# Tuning a minibinder against tellurite resistance protein TerB

The target is tellurite resistance protein TerB from Reichenbachiella, possibly a single domain of it.

Target sequence: MVKEQLKALAQLANSDGEIDERELRLIFRIGEAHGMDQTEVQKIIDHPGQLGNLKSLDEDDKFEFLYSIIQLMKIDDEIYNEEVLFCQQIAMKLGYGLGAVMEMYPHVHKNVVVREEKLRLKKKVREFLK

Starting binder: SEAEKRVKIQKLMLDILLQQLKGMDSPEAKLDFAEDLEDFLKQVIAKAKEEAKKSGDPEVYRSLVEFAIAILAKVEKILEELKKEAQ

Here is the predicted structure of the unmutated complex.
């Protein structure tokens, strides 16, 4: 399940012929957050295949995936342009409109989930999904 | 501050959207994206102006307003060029 998403991310990161170090680090963090070891993640990065399946996720899975990526992006308390660009590209591949990441970012907190805030955010960002 | 951090991300996102627009090859998709981006920028500007009136850090939000207006001007120039080429 997460393996298919990671394959799509690896294809996206490699689409311009260069994989940025920050994009790679984010992919590894996503894999680790879902219980994959570094060897499994590295195999996906090296051989992503043709399974890039972000648009076929249902609405709830799309939101959860994007939410987790933003949360992982915020762990370091540093803003890396390459990670933000990658996150925006991921959101668009999921089918979100232009403002989804910008709307979500202030309301996603590292290492904690405020259930009521997350539910409200999910309802609000649904407006960006096409 | 949290306001400064939030505005920094918003500026970065706006610049990224402009670069995505510039990198698009399909004139029809590019025009559609540019029109959507223009509308979004107008909303960002309006909201940032409201936040500047209410905030303890109004200068942070005014800087976002100025930045977004600059991006909007670039998007409007691209829109003008795309509509001219469609003639």
């Amino acid at each position: 399940m997460v393996k298919e998403q990671l394959k799509a991310l690896a294809q996206l990161a490699n689409s311009d012929g260069e994989i940025d170090e920050r994009e790679l680090r984010l992919i590894f963090r996503i894999g680790e957050a879902h219980g994959m070891d570094q060897t499994e993640v590295q195999k996906i990065i090296d051989h992503p295949g043709q399974l890039g399946n972000l648009k076929s996720l249902d609405e709830d899975d799309k939101f959860e995936f994007l939410y987790s990526i933003i949360q992982l992006m915020k762990i370091d308390d540093e803003i890396y342009n390459e990670e933000v660009l990658f996150c925006q590209q991921i959101a668009m591949k999921l089918g979100y409109g232009l403002g989804a990441v910008m709307e979500m970012y202030p309301h996603v907190h590292k290492n904690v989930v405020v259930r009521e805030e997350k539910l409200r955010l999910k309802k609000k960002v649904r407006e960006f999904l096409k | 501050s949290e306001a400064e951090k939030r505005v920094k991300i918003q500026k970065l996102m706006l610049d990224i959207l402009l670069q995505q627009l510039k990198g698009m090859d399909s004139p029809e998709a590019k025009l559609d994206f540019a029109e959507d981006l223009e509308d979004f920028l107008k909303q960002v500007i309006a909201k940032a102006k409201e936040e500047a009136k209410k905030s303890g850090d109004p200068e942070v939000y005014r800087s976002l307003v100025e930045f977004a207006i600059a991006i909007l001007a670039k998007v409007e120039k691209i829109l003008e060029e795309l509509k001219k080429e469609a003639q």

All structures and binding outcomes here are computed predictions, not laboratory measurements.

## 1. Arg6Ser and Ile9Tyr

Problem: In the starting binder, our first reference, Arg6 and Ile9 sit on helix 1, touching target Pro106 and target Ile79 and Tyr105, respectively. What do Arg6Ser and Ile9Tyr do?

Solution: Expected affinity is essentially unchanged, so the reference stays. Tyr9 adds target Val84, Met102 and backbone hydrogen bonds to Val101 and Met102, but Ser6 loses Pro106 and binder Lys8 loses Ile79. Gains and losses may cancel.

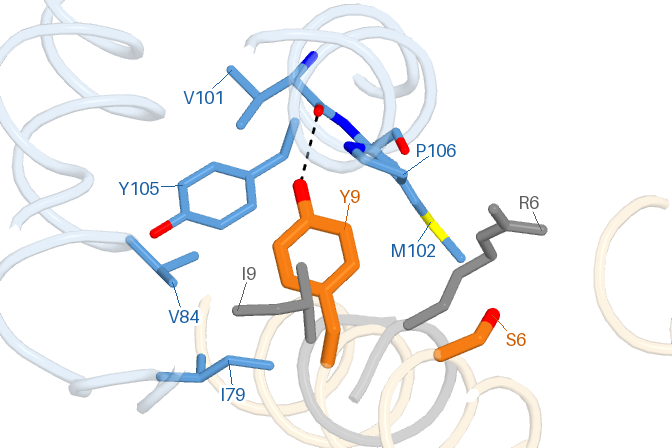
Ile9Tyr and Arg6Ser, with old side chains gray, new ones orange and target residues, including Ile79, Tyr105 and Pro106, blue. Here and below, any dashes link polar atoms that lie close in one sampled model; the text goes by what most predictions agree on, which may be fewer bonds.

## 2. Leu17Arg

Problem: Binder Leu17, on helix 1, rests against target Gln88 and Leu98. How does Leu17Arg fare?

Solution: It is expected to reduce affinity and is dropped. No reliable binding arrangement emerges, perhaps because a charge sits poorly beside the target's greasy Leu98.

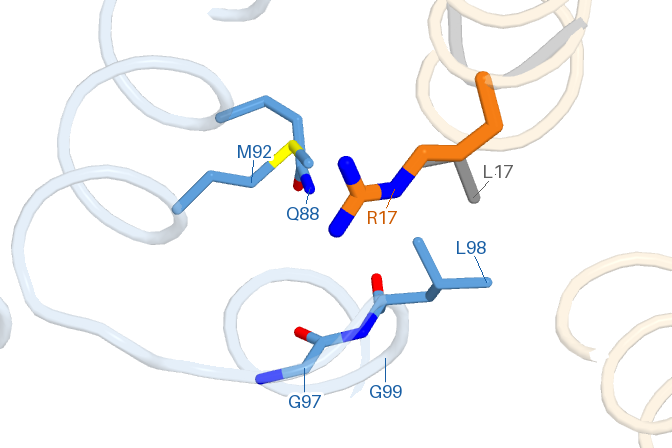
Leu17Arg overlaid on the earlier pose, near target Gln88 and Leu98.

## 3. Leu17Tyr

Problem: What if Leu17Tyr puts an aromatic ring beside target Gln88 and Leu98?

Solution: This candidate is expected to enhance affinity greatly and becomes the reference. Tyr17 keeps Leu98 and hydrogen-bonds to the target's Gly99 backbone, while binder Gln20 gains target Met92. Tyrosine probably suits the spot by combining a nonpolar ring with a hydrogen-bonding tip.

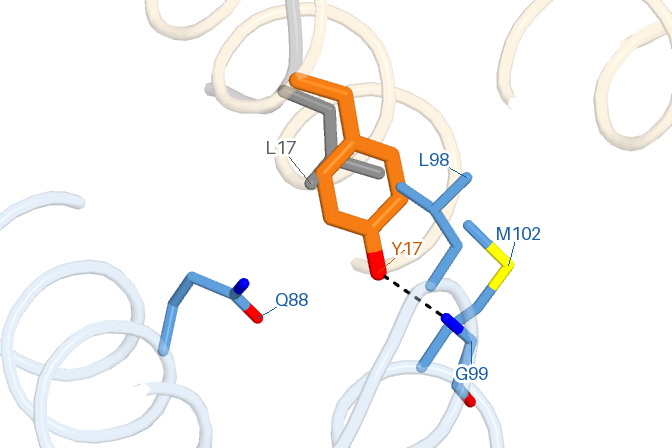
Leu17Tyr with target Gln88, Leu98 and Gly99.

## 4. Tyr17Phe and Gln20Lys

Problem: Binder Tyr17 engages target Leu98 and Gly99, and Gln20, further along helix 1, touches target Met92. What follows from Tyr17Phe with Gln20Lys?

Solution: Expected affinity falls sharply, and the reference stands. Phe17 touches target Gln88, Met92 and Leu98, Lys20 keeps Met92, and binder Asp36 gains a salt bridge to target Lys130. The Gly99 hydrogen bond disappears, though either mutation could be responsible for the drop.

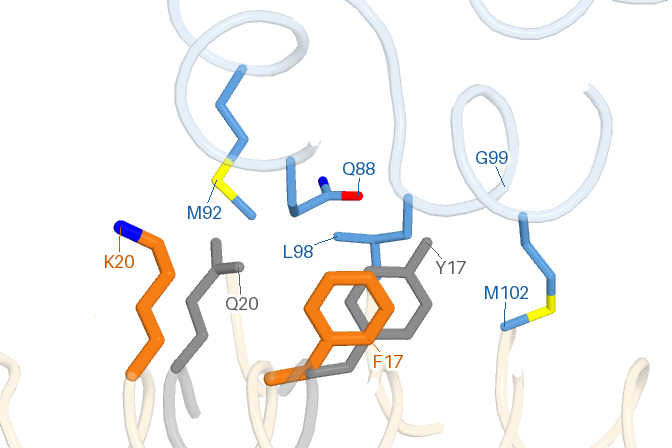
Tyr17Phe and Gln20Lys with target Met92, Leu98 and Gly99.

## 5. Tyr17Arg and Phe33His

Problem: Binder Tyr17 and Phe33, on helix 2, both lean on target Leu98. How do Tyr17Arg and Phe33His fare?

Solution: The pair is expected to reduce affinity greatly and is discarded. Its placement on the target is uncertain; plausibly, two more polar side chains cover Leu98 poorly.

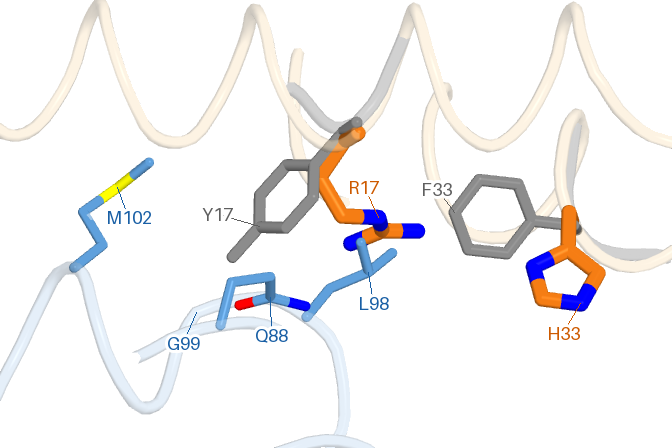
Tyr17Arg and Phe33His overlaid on the earlier pose, near target Leu98 and Gly99.

## 6. Gln10Met and Phe40Leu

Problem: Binder Gln10 touches target Met102, and Phe40, on helix 2, spans target Leu98, Gly99 and Met102. What about Gln10Met with Phe40Leu?

Solution: Lower affinity is expected, so neither is kept. Met10 retains Met102, but the smaller Leu40 no longer reaches it, which may explain the loss.

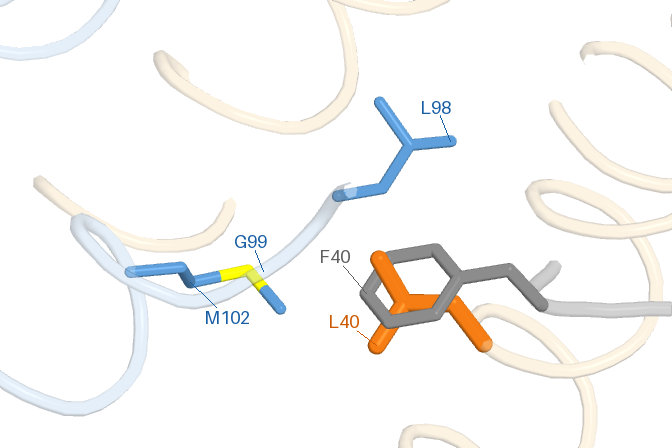
Phe40Leu with target Leu98, Gly99 and Met102.

## 7. Lys5Phe and Tyr17Arg

Problem: Binder Lys5 lies against target Ile79, and Tyr17 against target Leu98 and Gly99. What do Lys5Phe and Tyr17Arg bring?

Solution: A large reduction in affinity is expected, leaving the reference in place. As with every Arg17 candidate so far, no dependable pose is found, casting suspicion on the arginine.

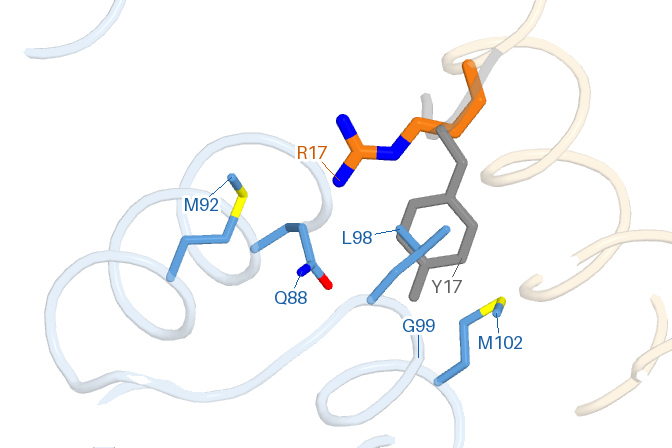
Tyr17Arg with target Gln88, Leu98 and Gly99.

## 8. Arg6Glu and Ile45Val

Problem: Binder Arg6 touches target Pro106, while Ile45, on helix 2, has no lasting target contact. How do Arg6Glu and Ile45Val fare?

Solution: They are expected to enhance affinity, and both enter the reference. Glu6 keeps Pro106, Val45 stays off the interface, and binder Tyr17 gains target Met102. These contacts don't reveal which mutation helps.

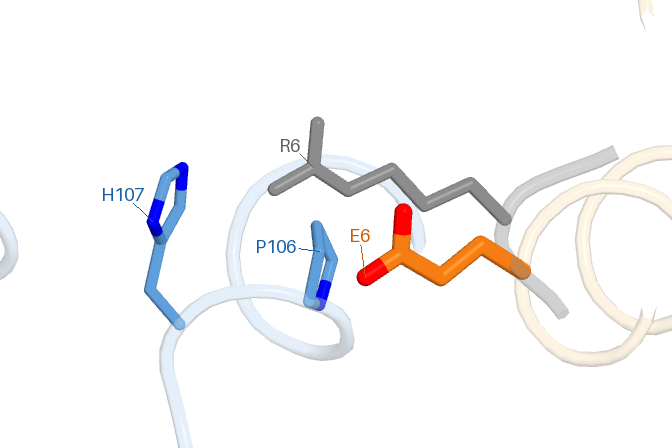
Arg6Glu with target Pro106 and His107.

## 9. Tyr17Phe

Problem: Binder Tyr17 now touches target Leu98 and Met102 and hydrogen-bonds to Gly99. What does Tyr17Phe do alone?

Solution: Removing the hydroxyl is expected to reduce affinity greatly, so tyrosine stays. Phe17 touches target Gln88 and Leu98 but loses Met102 and the hydrogen bond, and binder Ile16 loses target Val84. The hydroxyl likely anchors the ring and helps seat the helix.

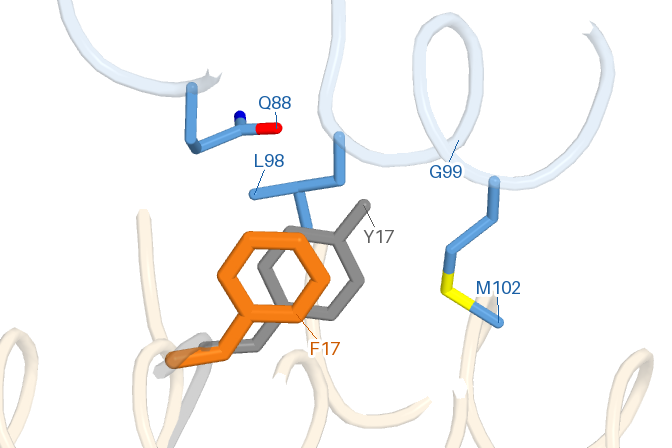
Tyr17Phe with target Leu98, Gly99 and Met102.

## 10. Gln20Lys

Problem: Binder Gln20 rests on target Met92. What does Gln20Lys do by itself?

Solution: Expected affinity drops steeply, and glutamine is retained. Lys20 moves to target Leu85, while binder Tyr17 loses target Met102 and gains a hydrogen bond to Gln88. A positive charge may be unwelcome on this nonpolar patch.

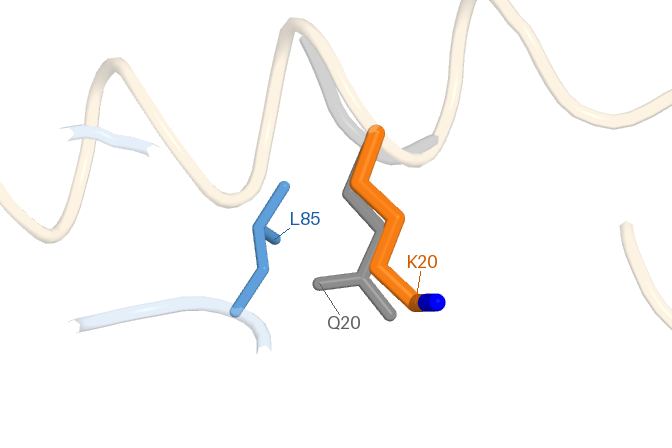
Gln20Lys with target Leu85, the old binder overlaid on the new pose.

## 11. Leu12Ile and Met13Leu

Problem: On helix 1, binder Leu12 touches target Asn81 and Val84, and Met13 touches target Val84, Gln88, Val101 and Met102. What comes of Leu12Ile with Met13Leu?

Solution: This candidate is expected to enhance affinity and takes over as the reference. Ile12 keeps both partners, Leu13 gives up only Gln88, and binder Tyr17 loses Met102. Since contacts shrink, the gain may come from a snugger fit of less flexible side chains.

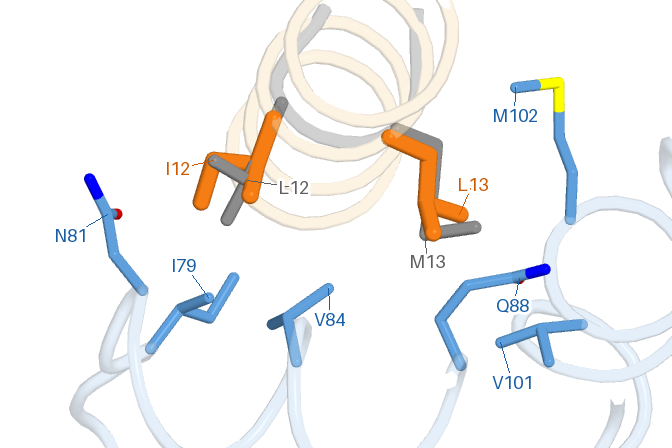
Met13Leu and Leu12Ile with target Asn81, Val84, Val101 and Met102.

## 12. Tyr17Leu

Problem: Binder Tyr17 touches target Gln88 and Leu98 and hydrogen-bonds to Gly99. How does the reversion Tyr17Leu fare?

Solution: Much lower affinity is expected, and the reference holds. Leu17 touches only Leu98, again suggesting that nonpolar contact cannot replace the hydrogen bond.

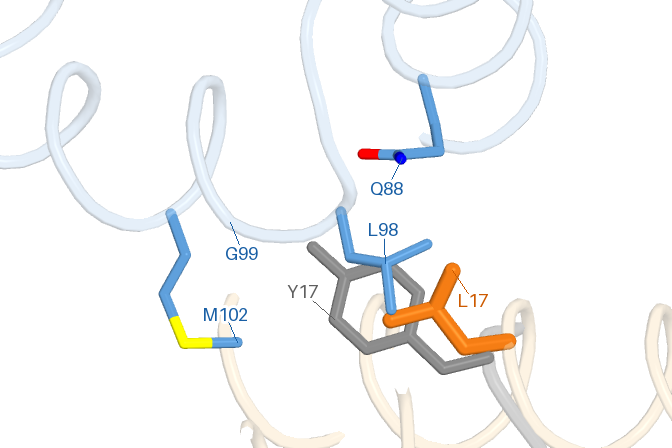
Tyr17Leu with target Gln88, Leu98 and Gly99.

## 13. Tyr17Phe and Phe40Gln

Problem: Binder Tyr17 and Phe40 both engage target Leu98 and Gly99, with Phe40 also reaching Met102. What about Tyr17Phe with Phe40Gln?

Solution: The pair is expected to reduce affinity and is set aside. Phe17 lacks the hydrogen bond, and Gln40 only grazes target Gly99, Met102 and Phe128. Both losses may contribute.

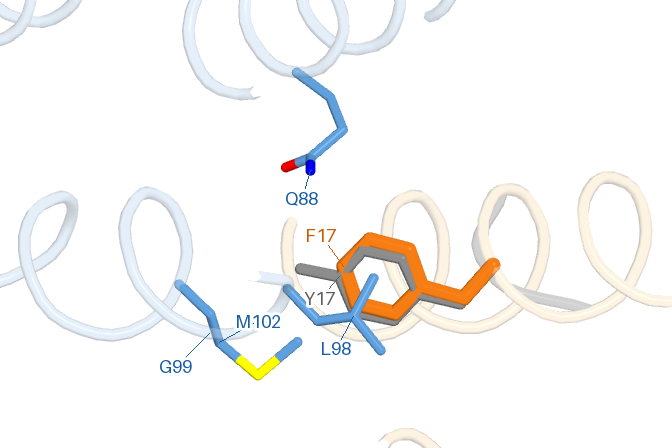
Tyr17Phe with target Gln88, Leu98 and Gly99.

## 14. Lys5Arg and Leu13Met

Problem: Binder Lys5 touches target Ile79 and forms a salt bridge with Asp77; Leu13 meets target Val84, Val101 and Met102. What do Lys5Arg and Leu13Met do?

Solution: Expected affinity declines, so the reference stays. Met13 regains target Gln88, while Arg5 keeps Ile79 but loses the salt bridge. Either that loss or methionine's flexibility could be the cause.

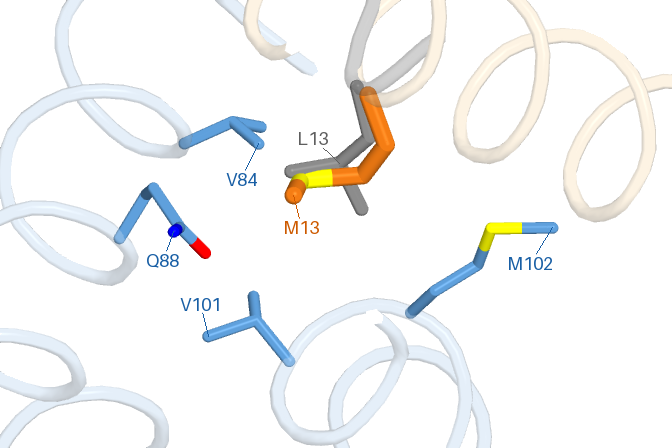
Leu13Met with target Val84, Gln88, Val101 and Met102.

## 15. Gln19Gly and Asp36Gln

Problem: Binder Gln19, on helix 1, has no stable target partner, and Asp36, on helix 2, just brushes target Leu98. How do Gln19Gly and Asp36Gln fare?

Solution: No real change in affinity is expected, and neither is adopted. Gly19 stays out of contact and Gln36 still skims Leu98, so both positions seem peripheral.

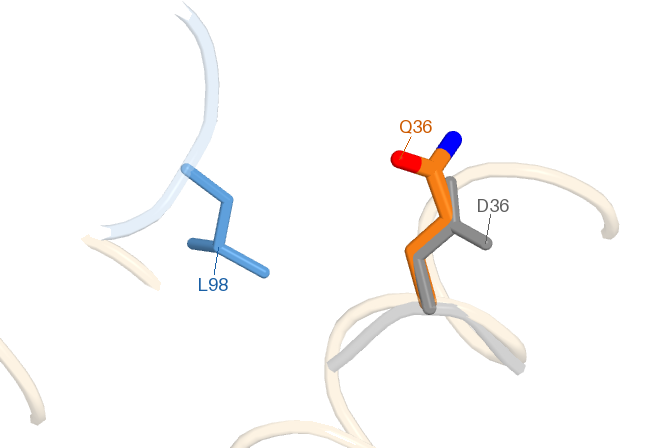
Asp36Gln with target Leu98.

## 16. Gln10His and Ile16Leu

Problem: Binder Gln10 touches target Met102, and Ile16, on helix 1, covers target Val84 and Leu85. What follows from Gln10His with Ile16Leu?

Solution: They are expected to reduce affinity and are not carried forward. His10 keeps Met102, while Leu16 trades Val84 for target Gln88. Swapping a nonpolar partner for a polar one is a possible cause.

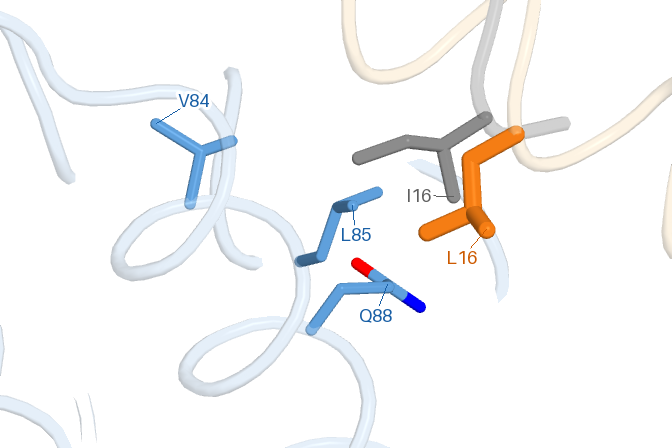
Ile16Leu with target Val84, Leu85 and Gln88.

## 17. Leu13Met and Gln20Arg

Problem: Binder Leu13 meets target Val84, Val101 and Met102, and Gln20 meets target Met92. What do Leu13Met and Gln20Arg bring?

Solution: A steep fall in affinity is expected, so both are dropped. Met13 adds target Gln88, Arg20 keeps Met92, and binder Ile9 loses Val84. The result echoes Gln20Lys and may again reflect positive charge, though Met13 could share the blame.

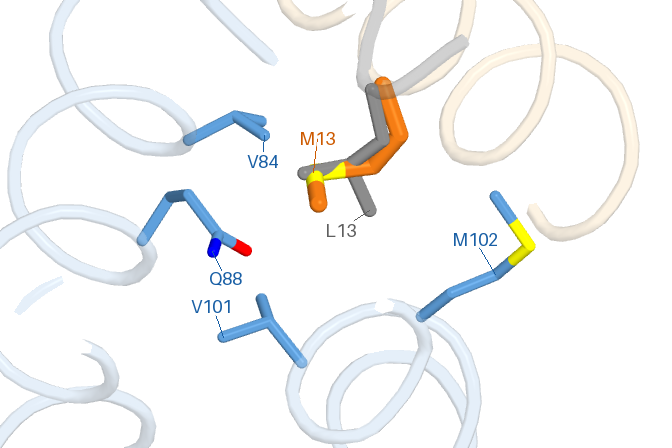
Leu13Met with target Val84, Gln88, Val101 and Met102.

## 18. Leu13Val and Lys47Gln

Problem: Binder Leu13 bridges target Val84, Val101 and Met102, while Lys47, on helix 2, grazes target Glu103. How do Leu13Val and Lys47Gln fare?

Solution: Expected affinity goes down, and the reference remains. Val13 reaches only Met102, and Gln47 has no lasting contact. Valine is probably too short, although the lost charge near Glu103 may also matter.

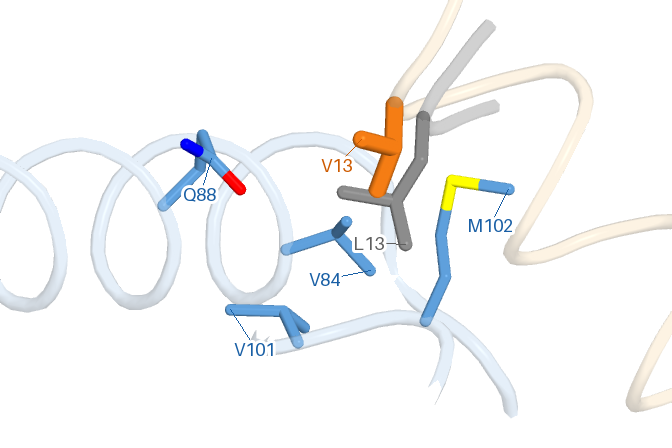
Leu13Val with target Val84, Val101 and Met102.

## 19. Gln10Lys

Problem: Binder Gln10 lies along target Met102. What does Gln10Lys do?

Solution: Expected affinity is about the same, so glutamine stays. Lys10 also touches Met102, presumably through its nonpolar stem.

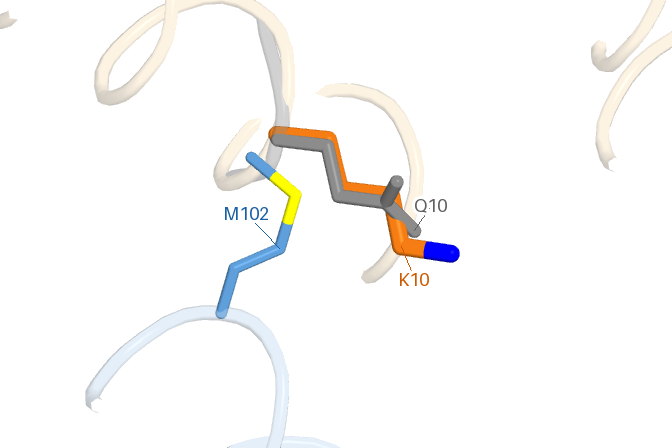
Gln10Lys with target Met102.

## What TerB wants from a binder

The best design is candidate 11, carrying Arg6Glu, Leu12Ile, Met13Leu, Leu17Tyr and Ile45Val. It is expected to bind far more tightly than the starting binder, with a confidently modelled interface.

Final binder: SEAEKEVKIQKILLDIYLQQLKGMDSPEAKLDFAEDLEDFLKQVVAKAKEEAKKSGDPEVYRSLVEFAIAILAKVEKILEELKKEAQ

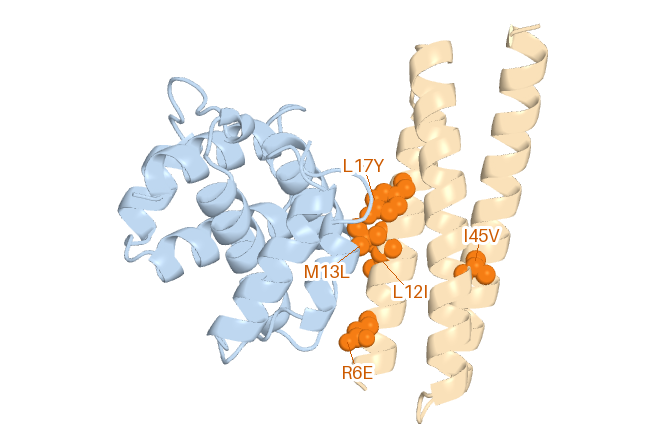
The final complex, with the target pale blue, the binder pale orange and side chains that differ from the start as orange spheres.

Above all, the predictions favor tyrosine at binder position 17, with its ring on target Leu98 and a hydrogen bond to the Gly99 backbone. Phenylalanine, leucine and arginine all fare worse. Nearby, they favor neutral Gln20 against target Met92; every candidate with lysine or arginine there loses heavily.

The rest of helix 1 appears to need well-fitted nonpolar side chains: binder Ile12, Leu13 and Ile16 surround target Val84, with Leu13 also reaching Val101 and Met102. From helix 2, binder Phe33, Leu37 and Phe40 cover target Leu98. Smaller or more polar replacements at 33 and 40 look unfavorable, though they were tried only alongside other mutations.

At the edge, the favored design pairs binder Lys5 with target Asp77 and sets Glu6 against target Pro106. Binder position 10 tolerates lysine, and positions 19 and 36 seem permissive. Extra contacts alone do not ensure higher predicted affinity, so avoid gaining them at the expense of the Tyr17 hydrogen bond or the nonpolar fit around it.